Nanobody changes at the dodecin interface

The starting design is a nanobody modelled against dodecin, with its CDR3 lying along a target strand and reaching a neighbouring helix.

Target sequence: MAVLKVIEVLSNSDKSWEDATKKAVKEASKTVKNIRSVYVQDQSAIVNGDDVTEFRVALKLTFEVK

Starting nanobody: QVQLQESGGGLVQAGGSLRLSCAASGSTSGLLYMGWYRQAPGKEREQVAGITYNGRTYYADSVKGRFTISRDNDTVYLQMNSLKPEDTAVYYCAASEFFLSFPSSDYDYWGQGTQVTVSS

A model of the two together, with the target as the first chain:
């Protein structure tokens, strides 16, 4: 029986929210198999001076447990 | 680099309480998660509790209702009530710039540990 499960993942990037998301999936795949989809729960950023220096994502990953 | 310093461990009678503290110092702006792990002799290190930068908390089933994690800036606290002999372990603070809610991922930074001993 196939079961879908959802986990929360937090990740960041100094480049973009897209990069943070891609890195999160890649890193999670080292321990979580059969990742099927990503839902972006939140995006936020850290500002230093006049610059955005860190992009943060909170994600829900759906994976299949067989 | 981030340094983690645990404190608050010690010897306590069963049914008693302890409060552990973990202070993070250094380049702490990238930390997304801080948590507590424990390792008893001859056992695998296990997650006890954790807290994310946005306030979400996680607890092992064995400690739910007895332990409470909280955070004040770069310091994380673990209030341990109704302690049992099976809670005896070295307790480690851990922090990460990446977080998986389950299963646990490797963590970037670890403290040196503080001993908690619960006598019957």

Numbering runs sequentially along each chain, not by an antibody scheme. All structures and outcomes here are predictions, with no experiment behind them.

In CDR3, F99 and S101 pair backbone to backbone with target L10 and E8, while F98 and L100 fill the space between target V9 and the helix around A28. Binder L32, T52 and Y53 gather on target L10. In CDR1, the backbones of S29 and G30 hydrogen-bond to target R56 and N12. In CDR2, R56 forms a salt bridge with target E8, and Y58 hydrogen-bonds to it. Each step changes the parent sequence, the best design so far, and is compared with it.

The first step, F98→L with F99→W, ranks about level with the parent sequence and is not kept. F98 touches target V9, S11, A24, E27 and A28, whereas leucine retains only E27. W99 preserves the backbone bond and packing with target L10. The contacts do not explain why the lost packing carries no net cost.

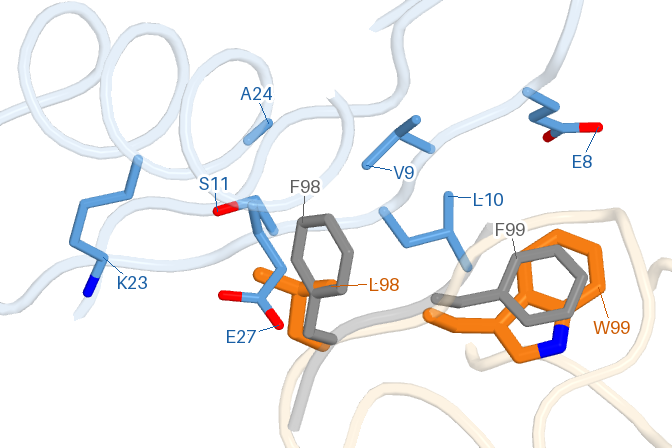
F98→L and F99→W beside target V9, L10, A24 and E27, with old side chains gray, new ones orange and target residues blue. The close-ups each come from a single predicted structure, whose polar contacts are dashed; the description keeps to bonds found in a majority of the models.

With N54→D and F99→N, predicted binding is weaker, and the model cannot place the nanobody reliably. Binder N54 only grazes target E8 and A58, so aspartate would bring negative charge near a glutamate. Asparagine at 99 gives up the ring covering target L10. Either could be responsible.

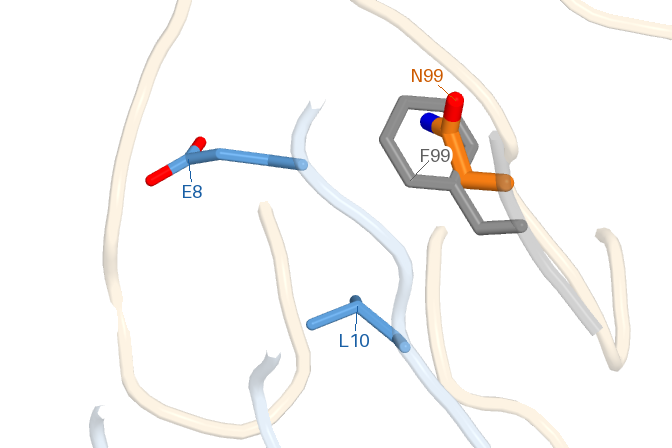
F99→N near target E8 and L10.

G30→Y with Y58→K leaves the ranking essentially unchanged. Y30 keeps the backbone bond to target N12 and adds packing on N12 and E54, while K58 loses the tyrosine's hydrogen bond to target E8. Binder S29 gains a hydrogen bond to target E54, and F99 now touches target E8. Gains and losses may cancel, and the parent sequence stays.

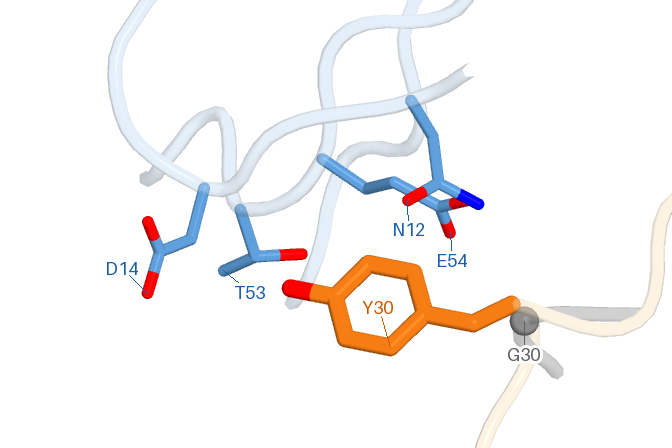
G30→Y near target N12 and E54.

Together, L32→T, N54→D and S101→I come out behind in the prediction, with no dependable pose. L32 spans target L10, S11, N12 and R56, a reach threonine probably lacks. Isoleucine removes the hydroxyl with which S101 can bond to the backbone of target E8. Their effects cannot be separated from that of the aspartate.

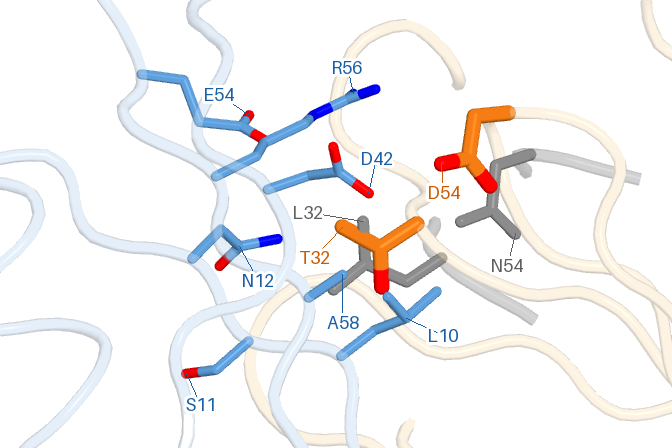
L32→T and N54→D among target L10, N12, D42 and R56.

Y53→E with Y58→W ranks worse and leaves the binding geometry uncertain. Y53 rests on target L10 and R56, and glutamate, though opposite in charge to that arginine, offers no comparable flat surface. Tryptophan also removes the Y58 hydroxyl that bonds to target E8.

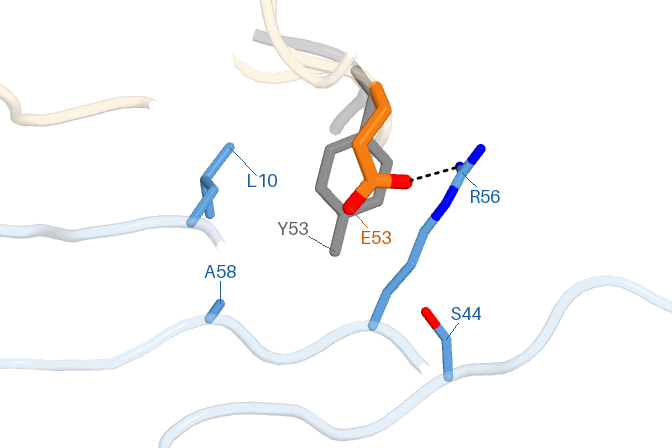
Y53→E near target L10 and R56.

N54→H alone makes no real difference to predicted binding. Histidine reaches target D42, packing against it and forming a hydrogen bond that asparagine does not make. The added contact is not enough to displace the parent sequence.

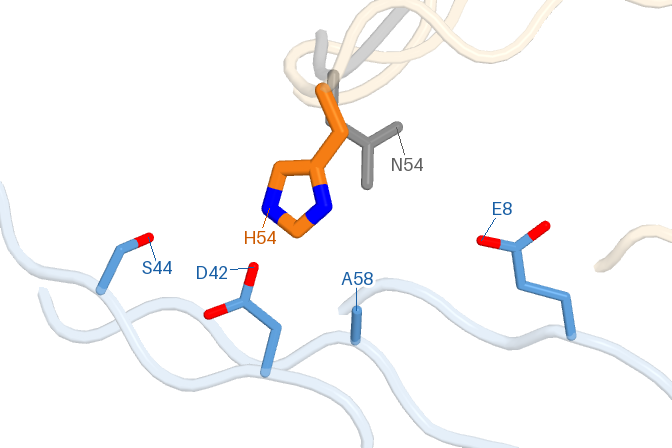
N54→H near target E8, D42 and A58.

Predicted binding weakens with Y53→K, and no clear pose emerges. As a lone change, this shows that position 53 matters in the model. Lysine would put positive charge beside target R56, but since the glutamate design also falls behind, loss of the ring over target L10 and R56 is the likelier common cause.

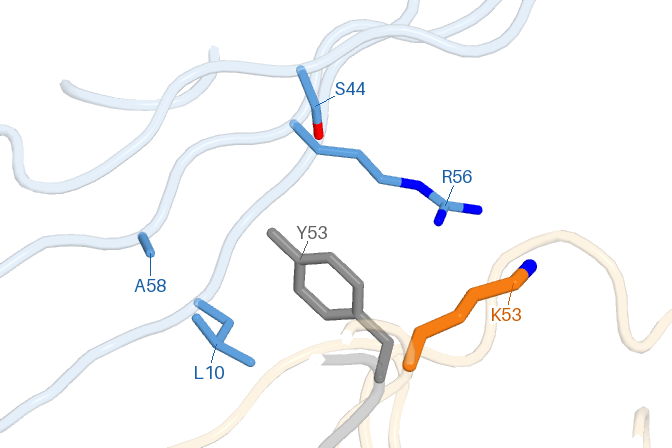
Y53→K near target L10 and R56.

The combination of L32→Y, T52→M and N54→W ranks worse, without a settled placement on dodecin. All three side chains grow, and L32 and T52 already touch target L10. Crowding is plausible, though no single change can be blamed.

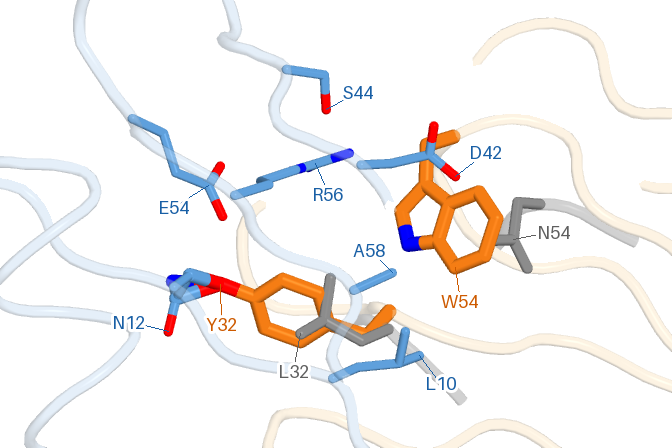
L32→Y and N54→W around target L10, N12, D42 and R56.

E97→Y and P103→L come out behind as a pair, and the predicted complex is unreliable. The original residues only brush target N12 and T31, respectively, so lost contacts explain little. Replacing the proline might loosen the shape of CDR3.

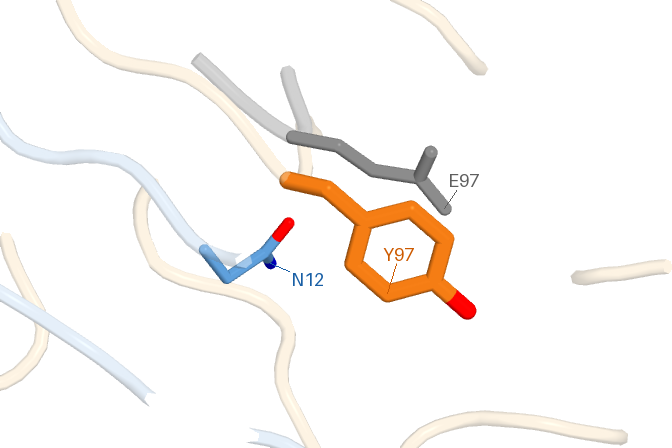
E97→Y near target N12.

For L31→I with R56→K, predicted binding is stronger, and both changes enter the parent sequence. Residue 31 makes only marginal contact with target R56 either way. Binder K56 keeps the salt bridge to target E8, loses the arginine's packing there, and no longer sits close to the like charge of target K60. Reduced repulsion may help, but neither change is tested alone.

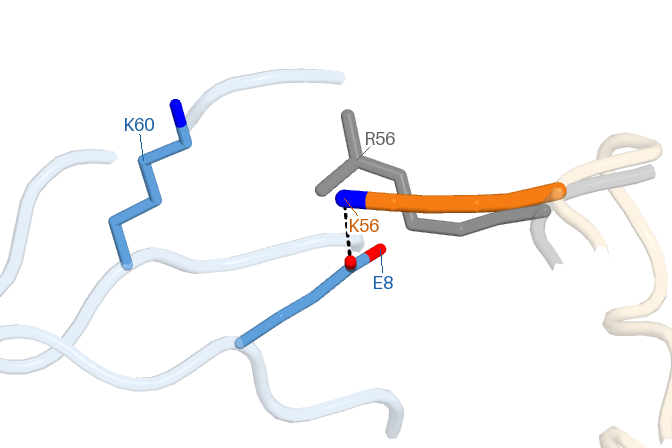
R56→K near target E8 and K60.

Y53→V with L100→V ranks worse. V53 scarcely reaches target L10 and R56, and V100 holds on to target V9 but loses A28. Although binder K56 gains packing on target E8, the shorter side chains seem to leave both patches underfilled.

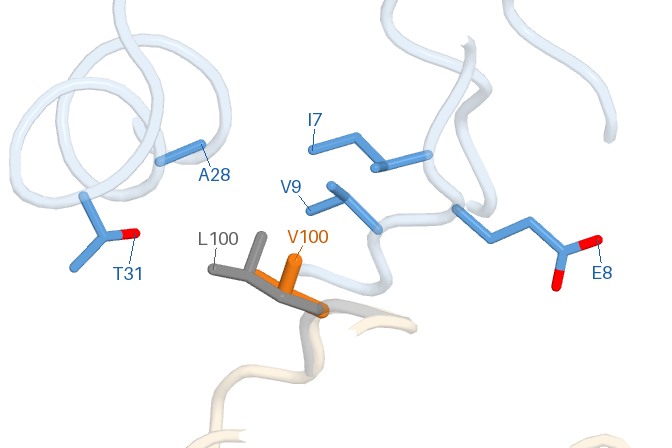
L100→V near target V9 and A28.

F98→Y with F99→Q falls far behind in the prediction, and the model finds no convincing arrangement. Tyrosine adds a hydroxyl where F98 nestles against target V9, A24 and A28, and glutamine puts a polar group over target L10. Both plausibly suit these greasy surfaces poorly.

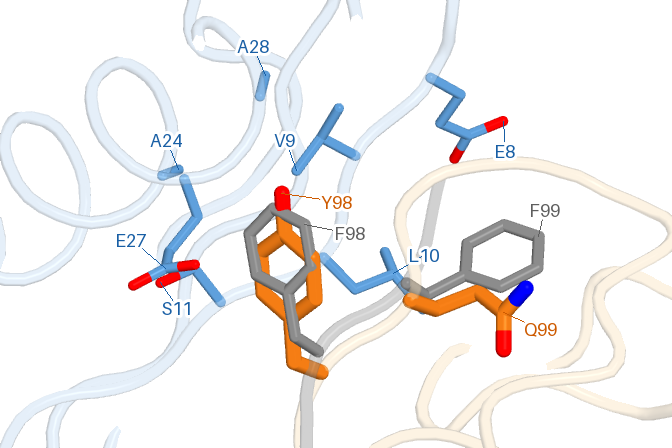
F98→Y and F99→Q beside target V9, L10, A24 and A28.

N54→R comes out ahead and is carried forward. Where asparagine barely meets target A58, arginine packs on A58 and D42 and forms a salt bridge with D42. This gain belongs to a single change. Since histidine reaches D42 without benefit, a full positive charge on a long side chain is probably what counts.

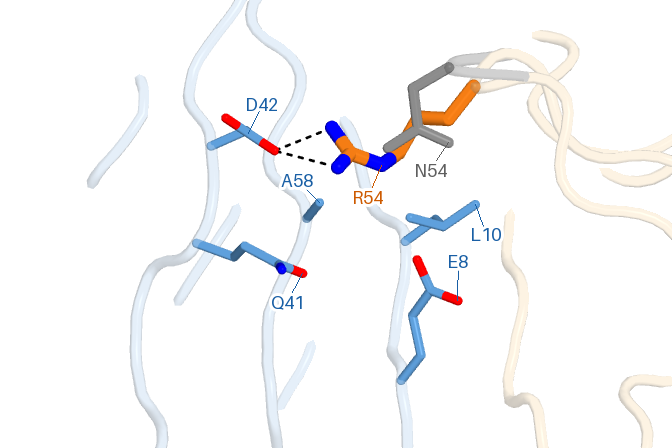
N54→R near target E8, D42 and A58.

G30→R with L100→I ranks better, giving a new parent sequence. R30 retains the backbone bond to target N12 and adds packing and a salt bridge with target E54. I100 keeps target V9 and A28 while also reaching I7, and binder P103 settles against target T31. Charge pairing and a closer hydrophobic fit could each contribute.

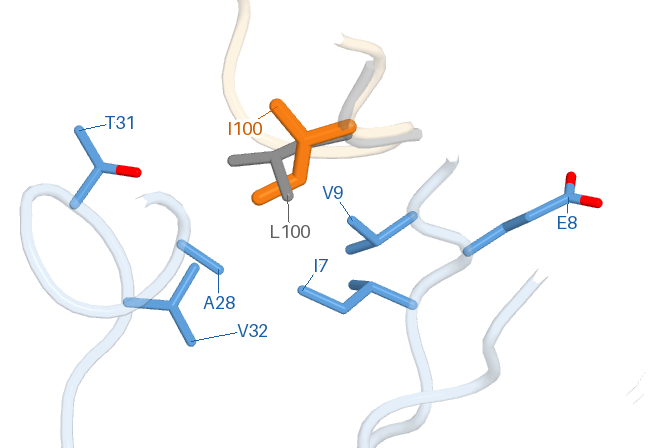
L100→I near target I7, V9 and A28.

Predicted binding strengthens with K56→R, S96→A and S104→L, and all three are kept. Binder residue 56 returns to arginine, still bridging to target E8, and binder R54 gains its own salt bridge to E8. Positions 96 and 104 make no steady target contact before or after, so any effect may be indirect, through loop shape. The reversal cautions against crediting lysine for the earlier gain.

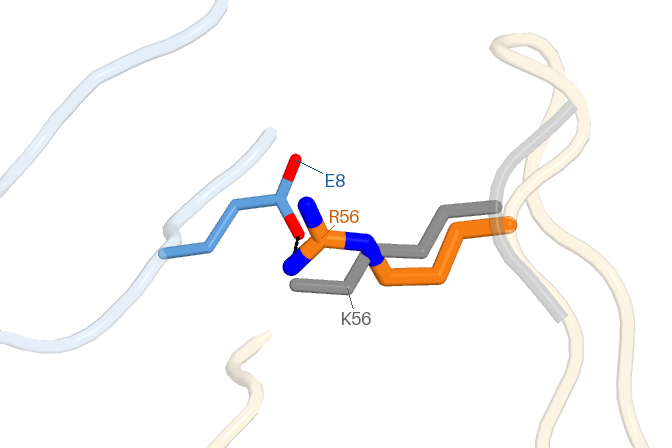
K56→R near target E8.

S29→D, F99→L and I100→Y together rank far worse. D29 keeps its backbone bond to target R56 and adds contacts with target I46, N48 and E54, the last a like charge. L99 still pairs with target L10 but loses E8. Y100 trades target I7 and A28 for packing and a hydrogen bond with T31. Binder E97 gains a backbone bond to target N12, but F98 loses target A28, and S101 loses packing and a hydrogen bond at target E8. The bulky tyrosine may be pushing CDR3 out of its seat.

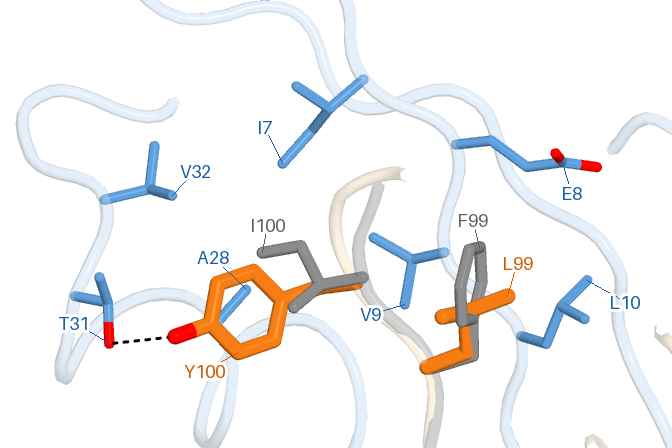
I100→Y and F99→L among target I7, E8, V9, L10, A28 and T31.

The best design is therefore the parent sequence carrying G30→R, L31→I, N54→R, S96→A, L100→I and S104→L, with R56 restored. It ranks far better than the start, and its predicted interface is confident.

Final nanobody: QVQLQESGGGLVQAGGSLRLSCAASGSTSRILYMGWYRQAPGKEREQVAGITYRGRTYYADSVKGRFTISRDNDTVYLQMNSLKPEDTAVYYCAAAEFFISFPLSDYDYWGQGTQVTVSS

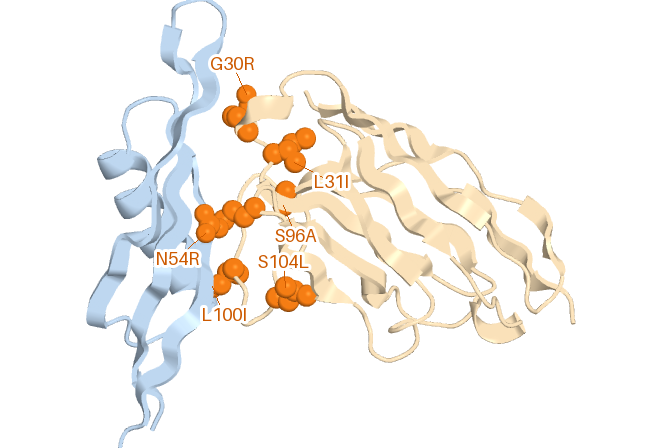
The whole final complex, with the target pale blue, the binder pale orange and side chains that differ from the start as orange spheres.

The predictions favor a binder that pairs with the target strand at E8 and L10 through the backbone of residues 99 and 101, with nonpolar packing on both sides. Target L10 is well covered by L32, T52, Y53 and an aromatic residue at 99. The groove lined by target I7, V9, A24 and A28 suits F98 and I100, although the design with L98 and W99 holds level. Around this core, the model prefers positive charge facing target acids, most clearly R54 against D42 and E8, joined by arginine or lysine at 56. R30 by target E54 is less certain, since its salt bridge is absent from the final model.

The predictions argue against replacing Y53 with a charged or small residue. On the weaker evidence of combined changes, they also disfavor polar residues at 99, aspartate at 54, valine or tyrosine at 100, and added bulk around target L10.